# Mutating a helical minibinder against a STAS/SEC14 domain-containing protein

An arginine stands out on a loop near the N terminus of the target, a STAS/SEC14 domain-containing protein from Undibacterium. From there the site runs past a phenylalanine and a histidine to proline-containing loops and nearby helices.

Target sequence: MNAIFRPHGKFRVWIEGQLLITELTGPWNRELIEYWAAQALPLASQFSAEHPYIAITIVHESILCPADAIDRIARAIQYSRSQLHCIENVIVAADNVDGKDLLKTTYHRIGLQHFFNDFDSAKHWAEQAIIQHGKSSV

Starting binder: SEVERRLREVGRRAARRDPAVAELFRDSPEAERLFVRNGLRARRTLGPSPEALEEVLIWSELLLLFYAQEHREEKEAAS

Modelled complex:
């Protein structure tokens, strides 16, 4: 008999300009990521080739999650790049977030390569990246 | 606390059964404390019921096995 898990953790997701922002309190599991995806997809679908977006995830407490959650996140990243207009995915995790250093290589492998200690730094980087993206597209 | 003790027992049992977990704990002395703290965070969000505790214990072991395997693979890639 396989265990059935409730969603672990909490999130909220919203849009600010060309940013899709998730605030996520870990630790989490695949079940939470499924609820996130259901809420994030309608928001992400509002963007277009002319107005693409960067996803920013702000992590509180813990970034730790099991392998099936990592796999689900990897599929979401692949979908956002191939089927939506996501330019990049960015993680905000302060130094006190549990597991930040343990999973950094794992997250890099699935396409989450931009880590920041604070939201303002991530937002500034994302806004510049959006500007540069528009220049390259012209 | 009793939940902390149960979580430490999960970690120590996993280390006895899986060389990758034993290696992780040897290479990263803080790892056991990190995983206990992480389990306490999960318990807090799920609530105080005995069913929530059992779910956290099962889930915490799965998480630990995953990180131990990731740690071993990183070491092998580096060598």
């Amino acid at each position: 008999m396989n265990a059935i898990f409730r969603p672990h953790g909490k999130f909220r997701v919203w849009i600010e300009g060309q940013l899709l922002i998730t605030e996520l309190t870990g630790p989490w599991n695949r079940e939470l990521i499924e609820y996130w995806a259901a809420q994030a997809l309608p928001l992400a679908s509002q963007f277009s080739a002319e107005h693409p977006y960067i996803a920013i995830t702000i992590v509180h407490e813990s970034i730790l999650c099991p392998a099936d959650a990592i796999d689900r996140i990897a599929r979401a990243i692949q979908y956002s790049r191939s089927q939506l207009h996501c330019i990049e995915n960015v993680i905000v995790a302060a130094d006190n977030v549990d597991g930040k250093d343990l999973l950094k290589t794992t997250y890099h492998r699935i396409g989450l390569q931009h880590f920041f200690n604070d939201f303002d730094s991530a937002k500034h980087w994302a806004e510049q990246a959006i500007i540069q993206h528009g220049k390259s597209s012209v | 606390s009793e939940v902390e003790r149960r979580l430490r027992e999960v970690g120590r049992r996993a280390a006895r059964r899986d060389p990758a977990v034993a290696e992780l704990f040897r290479d990263s002395p803080e790892a056991e404390r990190l995983f206990v703290r992480n389990g306490l965070r999960a318990r807090r969000t799920l609530g105080p019921s005995p069913e929530a505790l059992e779910e956290v214990l099962i889930w915490s072991e799965l998480l630990l096995l995953f990180y131990a395997q990731e740690h071993r693979e990183e070491k092998e890639a580096a060598s």

The 79-residue binder meets this surface with helices 3 and 4. All structures and binding effects described here are computed predictions, not measurements. Each trial mutates the parent, meaning the best design so far.

## Trial 1: F66V

Binder F66, on helix 4, rests against target P66, A67 and I70. With valine there, the design is predicted to bind more weakly. V66 keeps P66 and A67 but misses I70, suggesting that reach matters here.

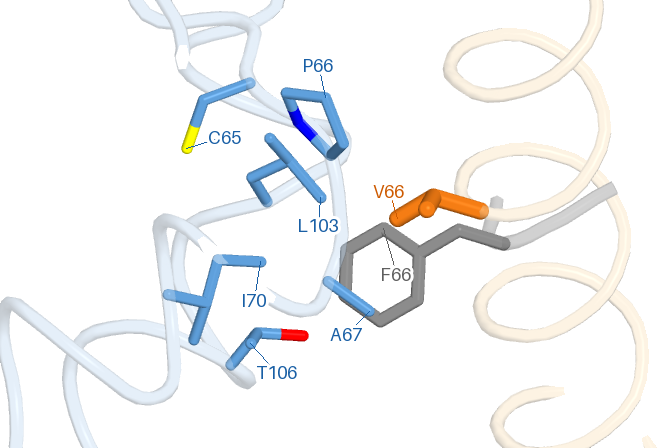
F66V near target P66, A67 and I70, with the old side chain gray, the new one orange and target residues blue. Here and below, any dashes link polar atoms that lie close in one sampled model; the text follows the consensus of the predictions, so the two can differ.

## Trial 2: W59Q

Binder W59, on helix 4, touches target F5, H8, P27 and P66. Glutamine is computed to be favorable and is carried forward. Q59 keeps only F5 and H8, while binder A42 gains target P27 and binder L62 leaves F5. Removing bulk may let helix 3 settle closer.

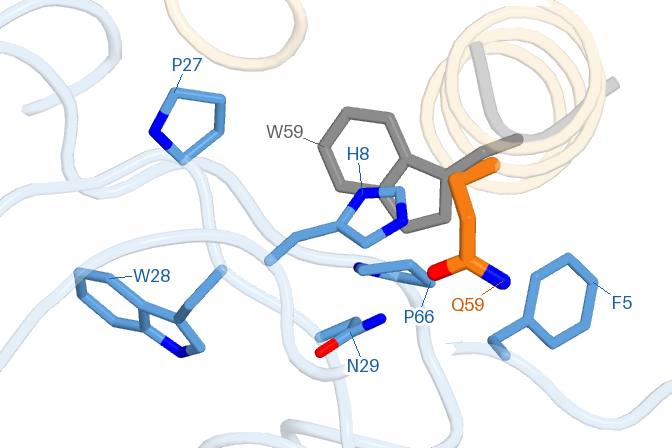
W59Q among target F5, H8, P27 and P66.

## Trial 3: Y67F

Binder Y67, on helix 4, contacts target L64 and L103 and hydrogen-bonds to the C65 backbone. The modelled interaction gets weaker with phenylalanine. Both leucine contacts survive, so the lost hydroxyl bond is the likely cost in this parent.

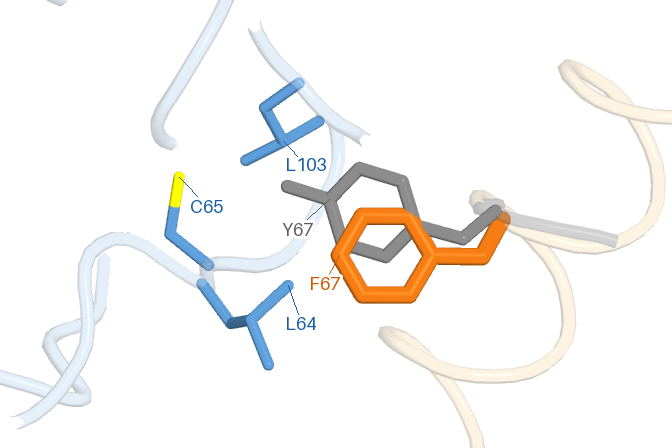
Y67F beside target L64, C65 and L103.

## Trial 4: F66I + Y67R

In the parent, F66 touches target A67, I70 and T106, and Y67 engages L64, C65 and L103. Replacing both is predicted to weaken binding greatly. No reliable binding arrangement emerges. A charge among leucines could be responsible, but the mutations are not tested separately.

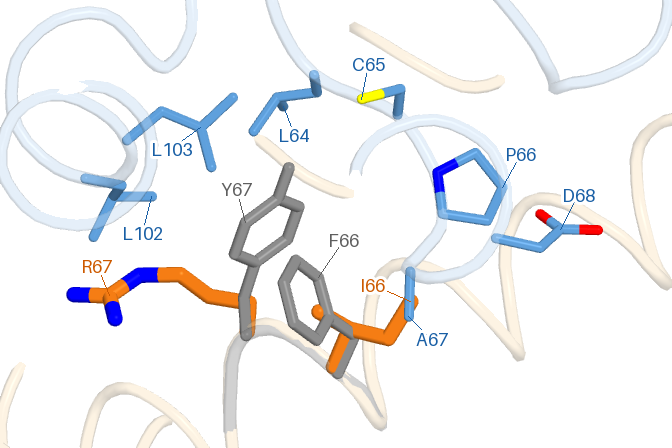
F66I + Y67R laid onto the parent's pose near target L64, A67 and L103.

## Trial 5: L63D

Binder L63, on helix 4, lies against target L64, C65 and P66. Aspartate is computed to be highly unfavorable. D63 touches only C65, and binder Y67 loses target L103. This nonpolar loop probably cannot repay the cost of stripping water from a carboxylate.

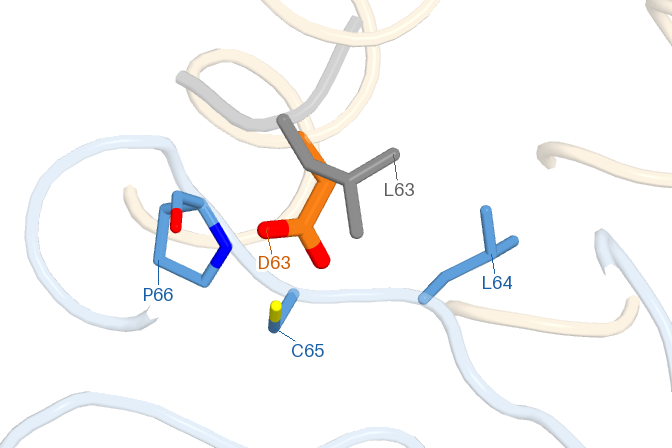
L63D against target L64, C65 and P66.

## Trial 6: E55L

Binder E55, on helix 4, touches target F5, forms a salt bridge with R6, and hydrogen-bonds to H8 and the R6 backbone. The leucine variant underperforms badly in silico. Its placement is uncertain, plausibly because leucine can make none of those polar bonds.

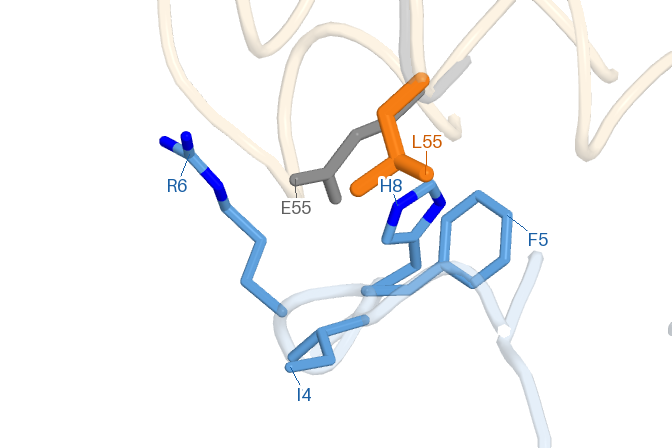
E55L laid onto the parent's pose beside target F5, R6 and H8.

## Trial 7: L63T + E70Q

Binder L63 covers target L64, C65 and P66. Farther along helix 4, E70 hydrogen-bonds to target T106 and forms a salt bridge with R109. The double mutant is predicted to bind much more tightly and becomes the parent.

T63 keeps L64 and C65, while Q70 hydrogen-bonds to both T106 and R109. A smaller side chain may fit the loop better, and a neutral amide may be cheaper to bury, but neither can be credited alone.

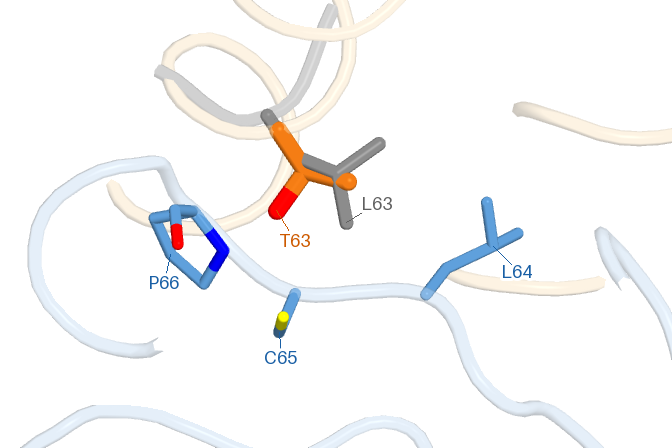
L63T beside target L64, C65 and P66.

## Trial 8: Q59P + Y67L

Binder Q59 now touches target F5 and H8 and hydrogen-bonds to N29, while Y67 contacts target L64 and L102. Together the mutations are predicted to weaken binding. L67 adds L103, but P59 drops the N29 bond and binder E55 loses its bond to H8. Proline may distort helix 4, though its effect is not isolated.

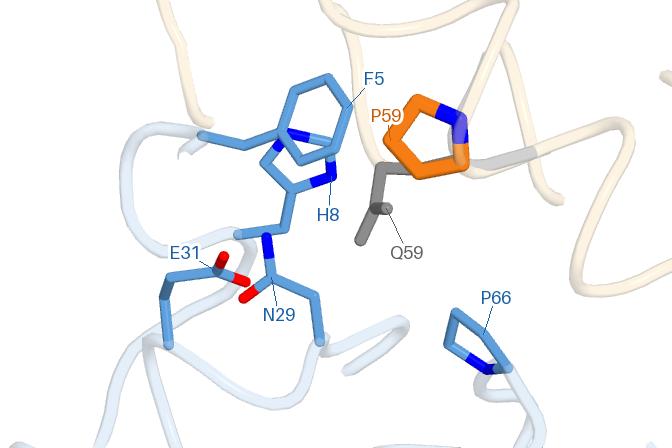
Q59P near target F5, H8 and N29.

## Trial 9: R41Q + L46F

On binder helix 3, R41 touches target P27 and forms salt bridges with E61 and D98, while L46 meets target H8. The modelled interaction gets much weaker. F46 spreads across R6, P7 and H8, but Q41 makes only a hydrogen bond to D98. Lost charge pairing is a plausible cause, although binder R44 picks up E61 and the phenylalanine could also contribute.

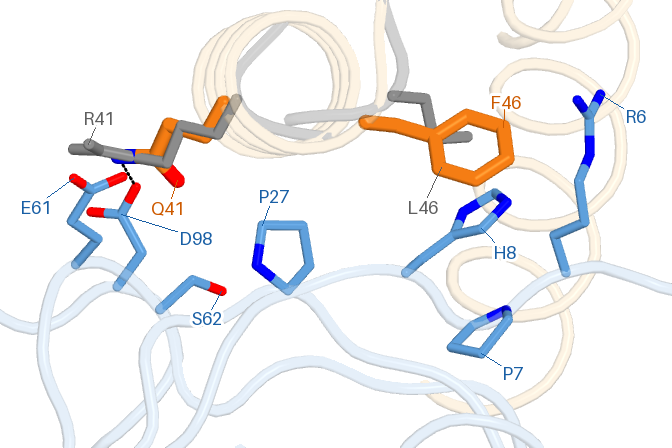
R41Q + L46F with target R6, H8, E61 and D98.

## Trial 10: E55L

Binder E55 still bonds to target R6 and H8 in the parent carrying T63 and Q70. Leucine is again computed to be highly unfavorable. The complex cannot be placed reliably, suggesting that the newer residues do not compensate for losing those bonds.

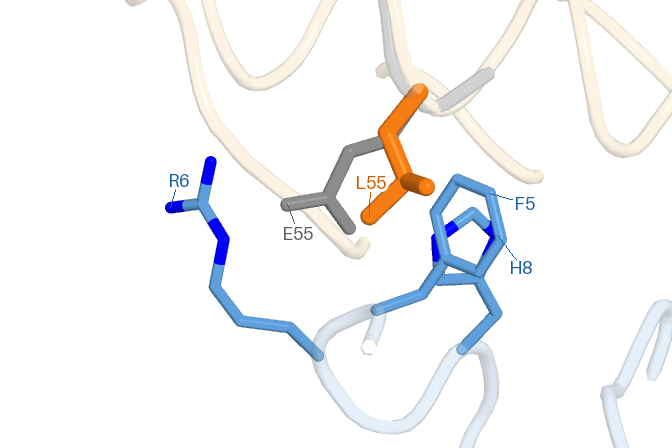
E55L laid onto the parent's pose near target F5, R6 and H8.

## Trial 11: Y67V

Binder Y67 touches target L64 and L102, and in this parent lacks its earlier bond to C65. Valine is predicted to strengthen binding and is kept. V67 contacts L102 and L103, binder F66 gains target L103, and binder Q70 settles against T106, although binder L34 leaves L64. With no hydroxyl bond to lose, a compact side chain may let its neighbors fit better.

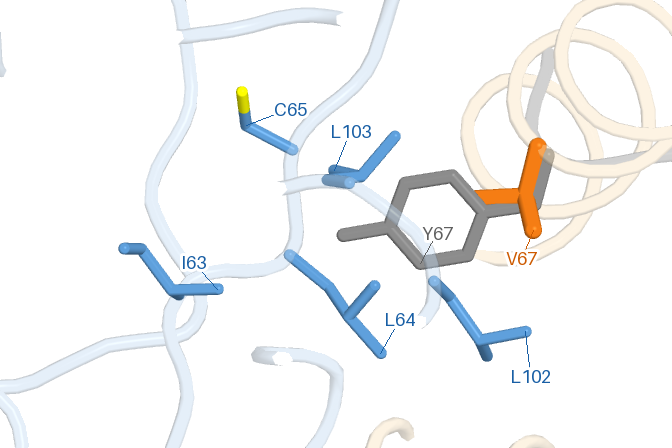
Y67V among target L64, L102 and L103.

## Trial 12: E55Y

Binder E55 lies against target F5 and bonds to R6 and H8. The tyrosine variant is predicted to bind more weakly. Y55 still touches F5 and R6 but makes no polar bonds, and binder Q59 loses target H8 and N29. New contacts elsewhere, including binder T45 to the target G9 backbone, apparently fall short of compensating.

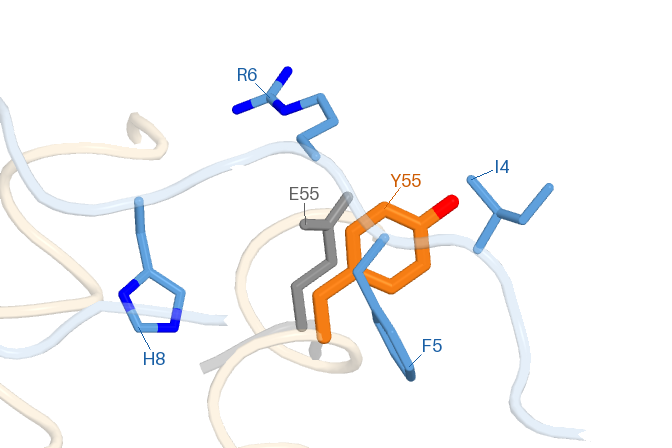
E55Y beside target F5, R6 and H8.

## Trial 13: V67Q

Binder V67 sits against target L102 and L103. Glutamine underperforms by a wide margin in silico. There is no dependable structure to inspect, but a polar amide is probably a poor match for these leucines.

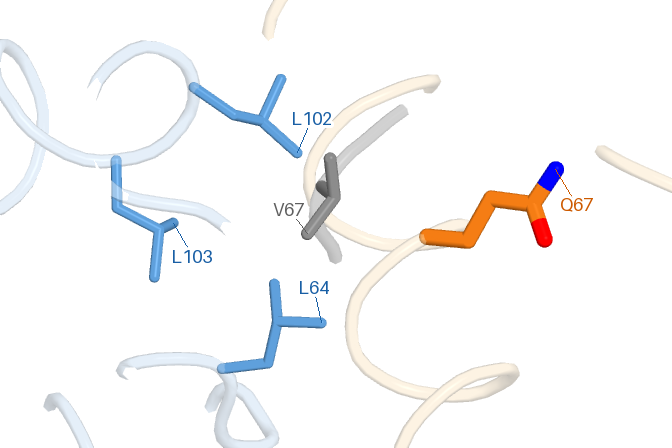
V67Q laid onto the parent's pose near target L64, L102 and L103.

## Trial 14: N38E + Q59N

Binder N38, on helix 3, touches target P27 and L64 and hydrogen-bonds to S62. Binder Q59 engages target F5, H8 and N29. The pair of mutations is computed to be unfavorable. E38 keeps the same partners, whereas N59 trades F5 and N29 for P66. The shorter amide may lack reach, though the added charge could also matter.

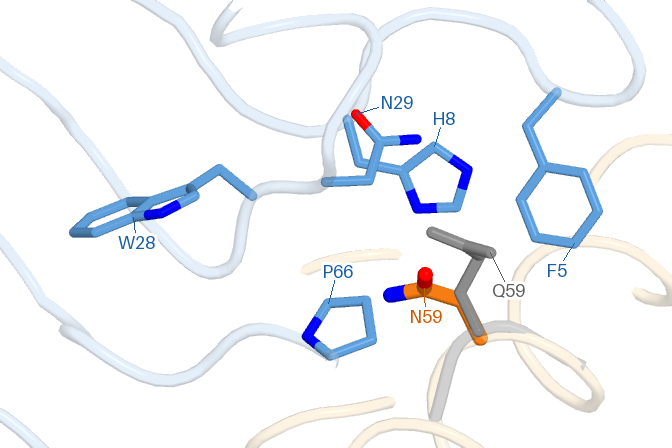
Q59N among target F5, H8, N29 and P66.

## Trial 15: E55D

Binder E55 presents its carboxylate to target R6 and H8. Shortening it to aspartate leaves predicted binding about the same, and the parent stays. D55 loses packing against R6 but retains all the polar bonds, so the acidic group seems more important than its linker.

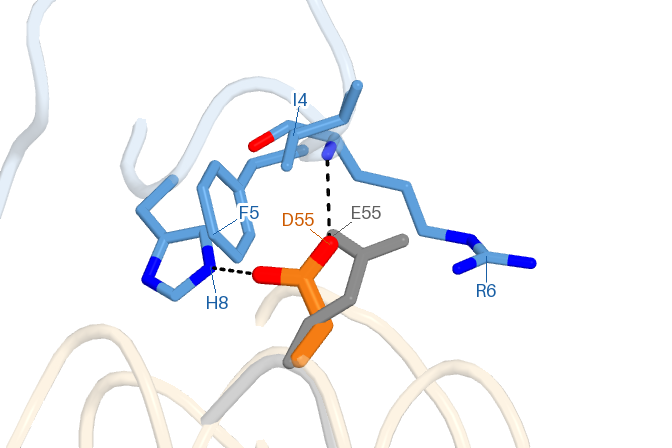
E55D beside target F5, R6 and H8.

## Trial 16: A52D

Binder A52, on helix 4, only grazes target R6. With aspartate, the modelled interaction is essentially unchanged, and the mutation is not kept. D52 forms a salt bridge with R6 while binder E55 loses its packing there, so the effects may cancel.

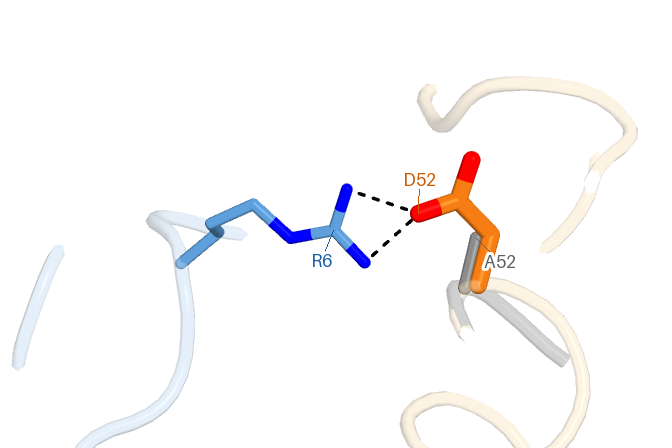
A52D next to target R6.

## Trial 17: E55K

The negative charge of binder E55 pairs with target R6, alongside its bond to H8. Lysine is predicted to weaken binding sharply. No convincing bound arrangement results, consistent with lost hydrogen-bond acceptors and repulsion from the arginine.

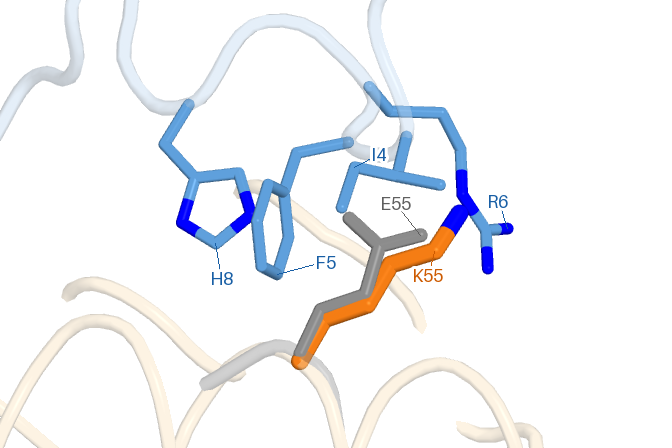
E55K laid onto the parent's pose beside target R6 and H8.

## Trial 18: T63Y + Q70E

Binder T63 touches target L64 and C65, while Q70 contacts target L103 and hydrogen-bonds to T106 and R109. This variant is predicted to bind far more weakly. Y63 adds target P27 and P66, but binder N38 and A42 lose P27. E70 regains the R109 salt bridge and leaves L103. Tyrosine may crowd helix 3, or the restored charge may be costly; the trial cannot separate them.

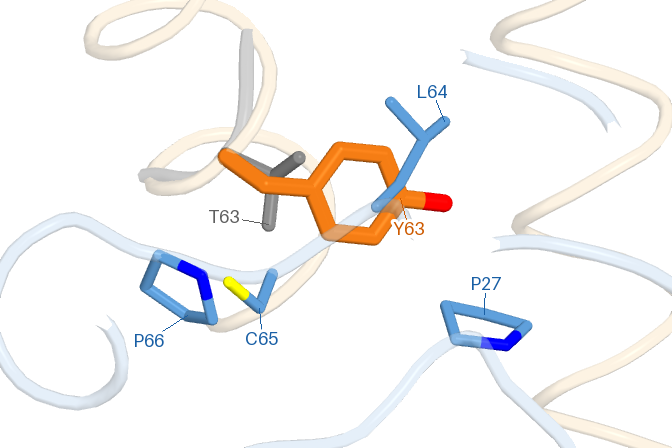
T63Y against target P27, L64, C65 and P66.

## The best design

The design from trial 11, W59Q + L63T + Y67V + E70Q, ranks highest and is predicted to bind much more tightly than the start.

Final sequence: SEVERRLREVGRRAARRDPAVAELFRDSPEAERLFVRNGLRARRTLGPSPEALEEVLIQSELTLLFVAQQHREEKEAAS

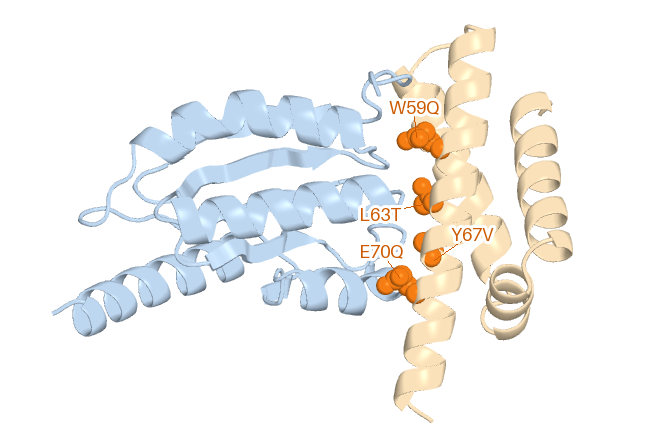
The final complex, with the target pale blue, the binder pale orange and side chains that differ from the start as orange spheres.

## What this target wants

The predictions favor an acid at binder position 55, either glutamate or aspartate, to engage target R6 and H8. Along helix 4, they favor glutamine at 59, a long-reaching phenylalanine at 66, and a compact hydrophobe such as valine at 67 against target L102 and L103. Threonine at 63 and glutamine at 70 are supported as a pair. On helix 3, the favored design keeps R41 facing target E61 and D98, and N38 bonded to target S62, though neither is tested alone.

The predictions argue against nonacidic residues at binder position 55, aspartate at 63 and glutamine at 67. Proline at 59, tyrosine at 63 and arginine at 67 are also suspect, on evidence from double mutants only. Overall, the models reward side chains whose size and polarity match the local surface more than they reward extra bulk or another salt bridge.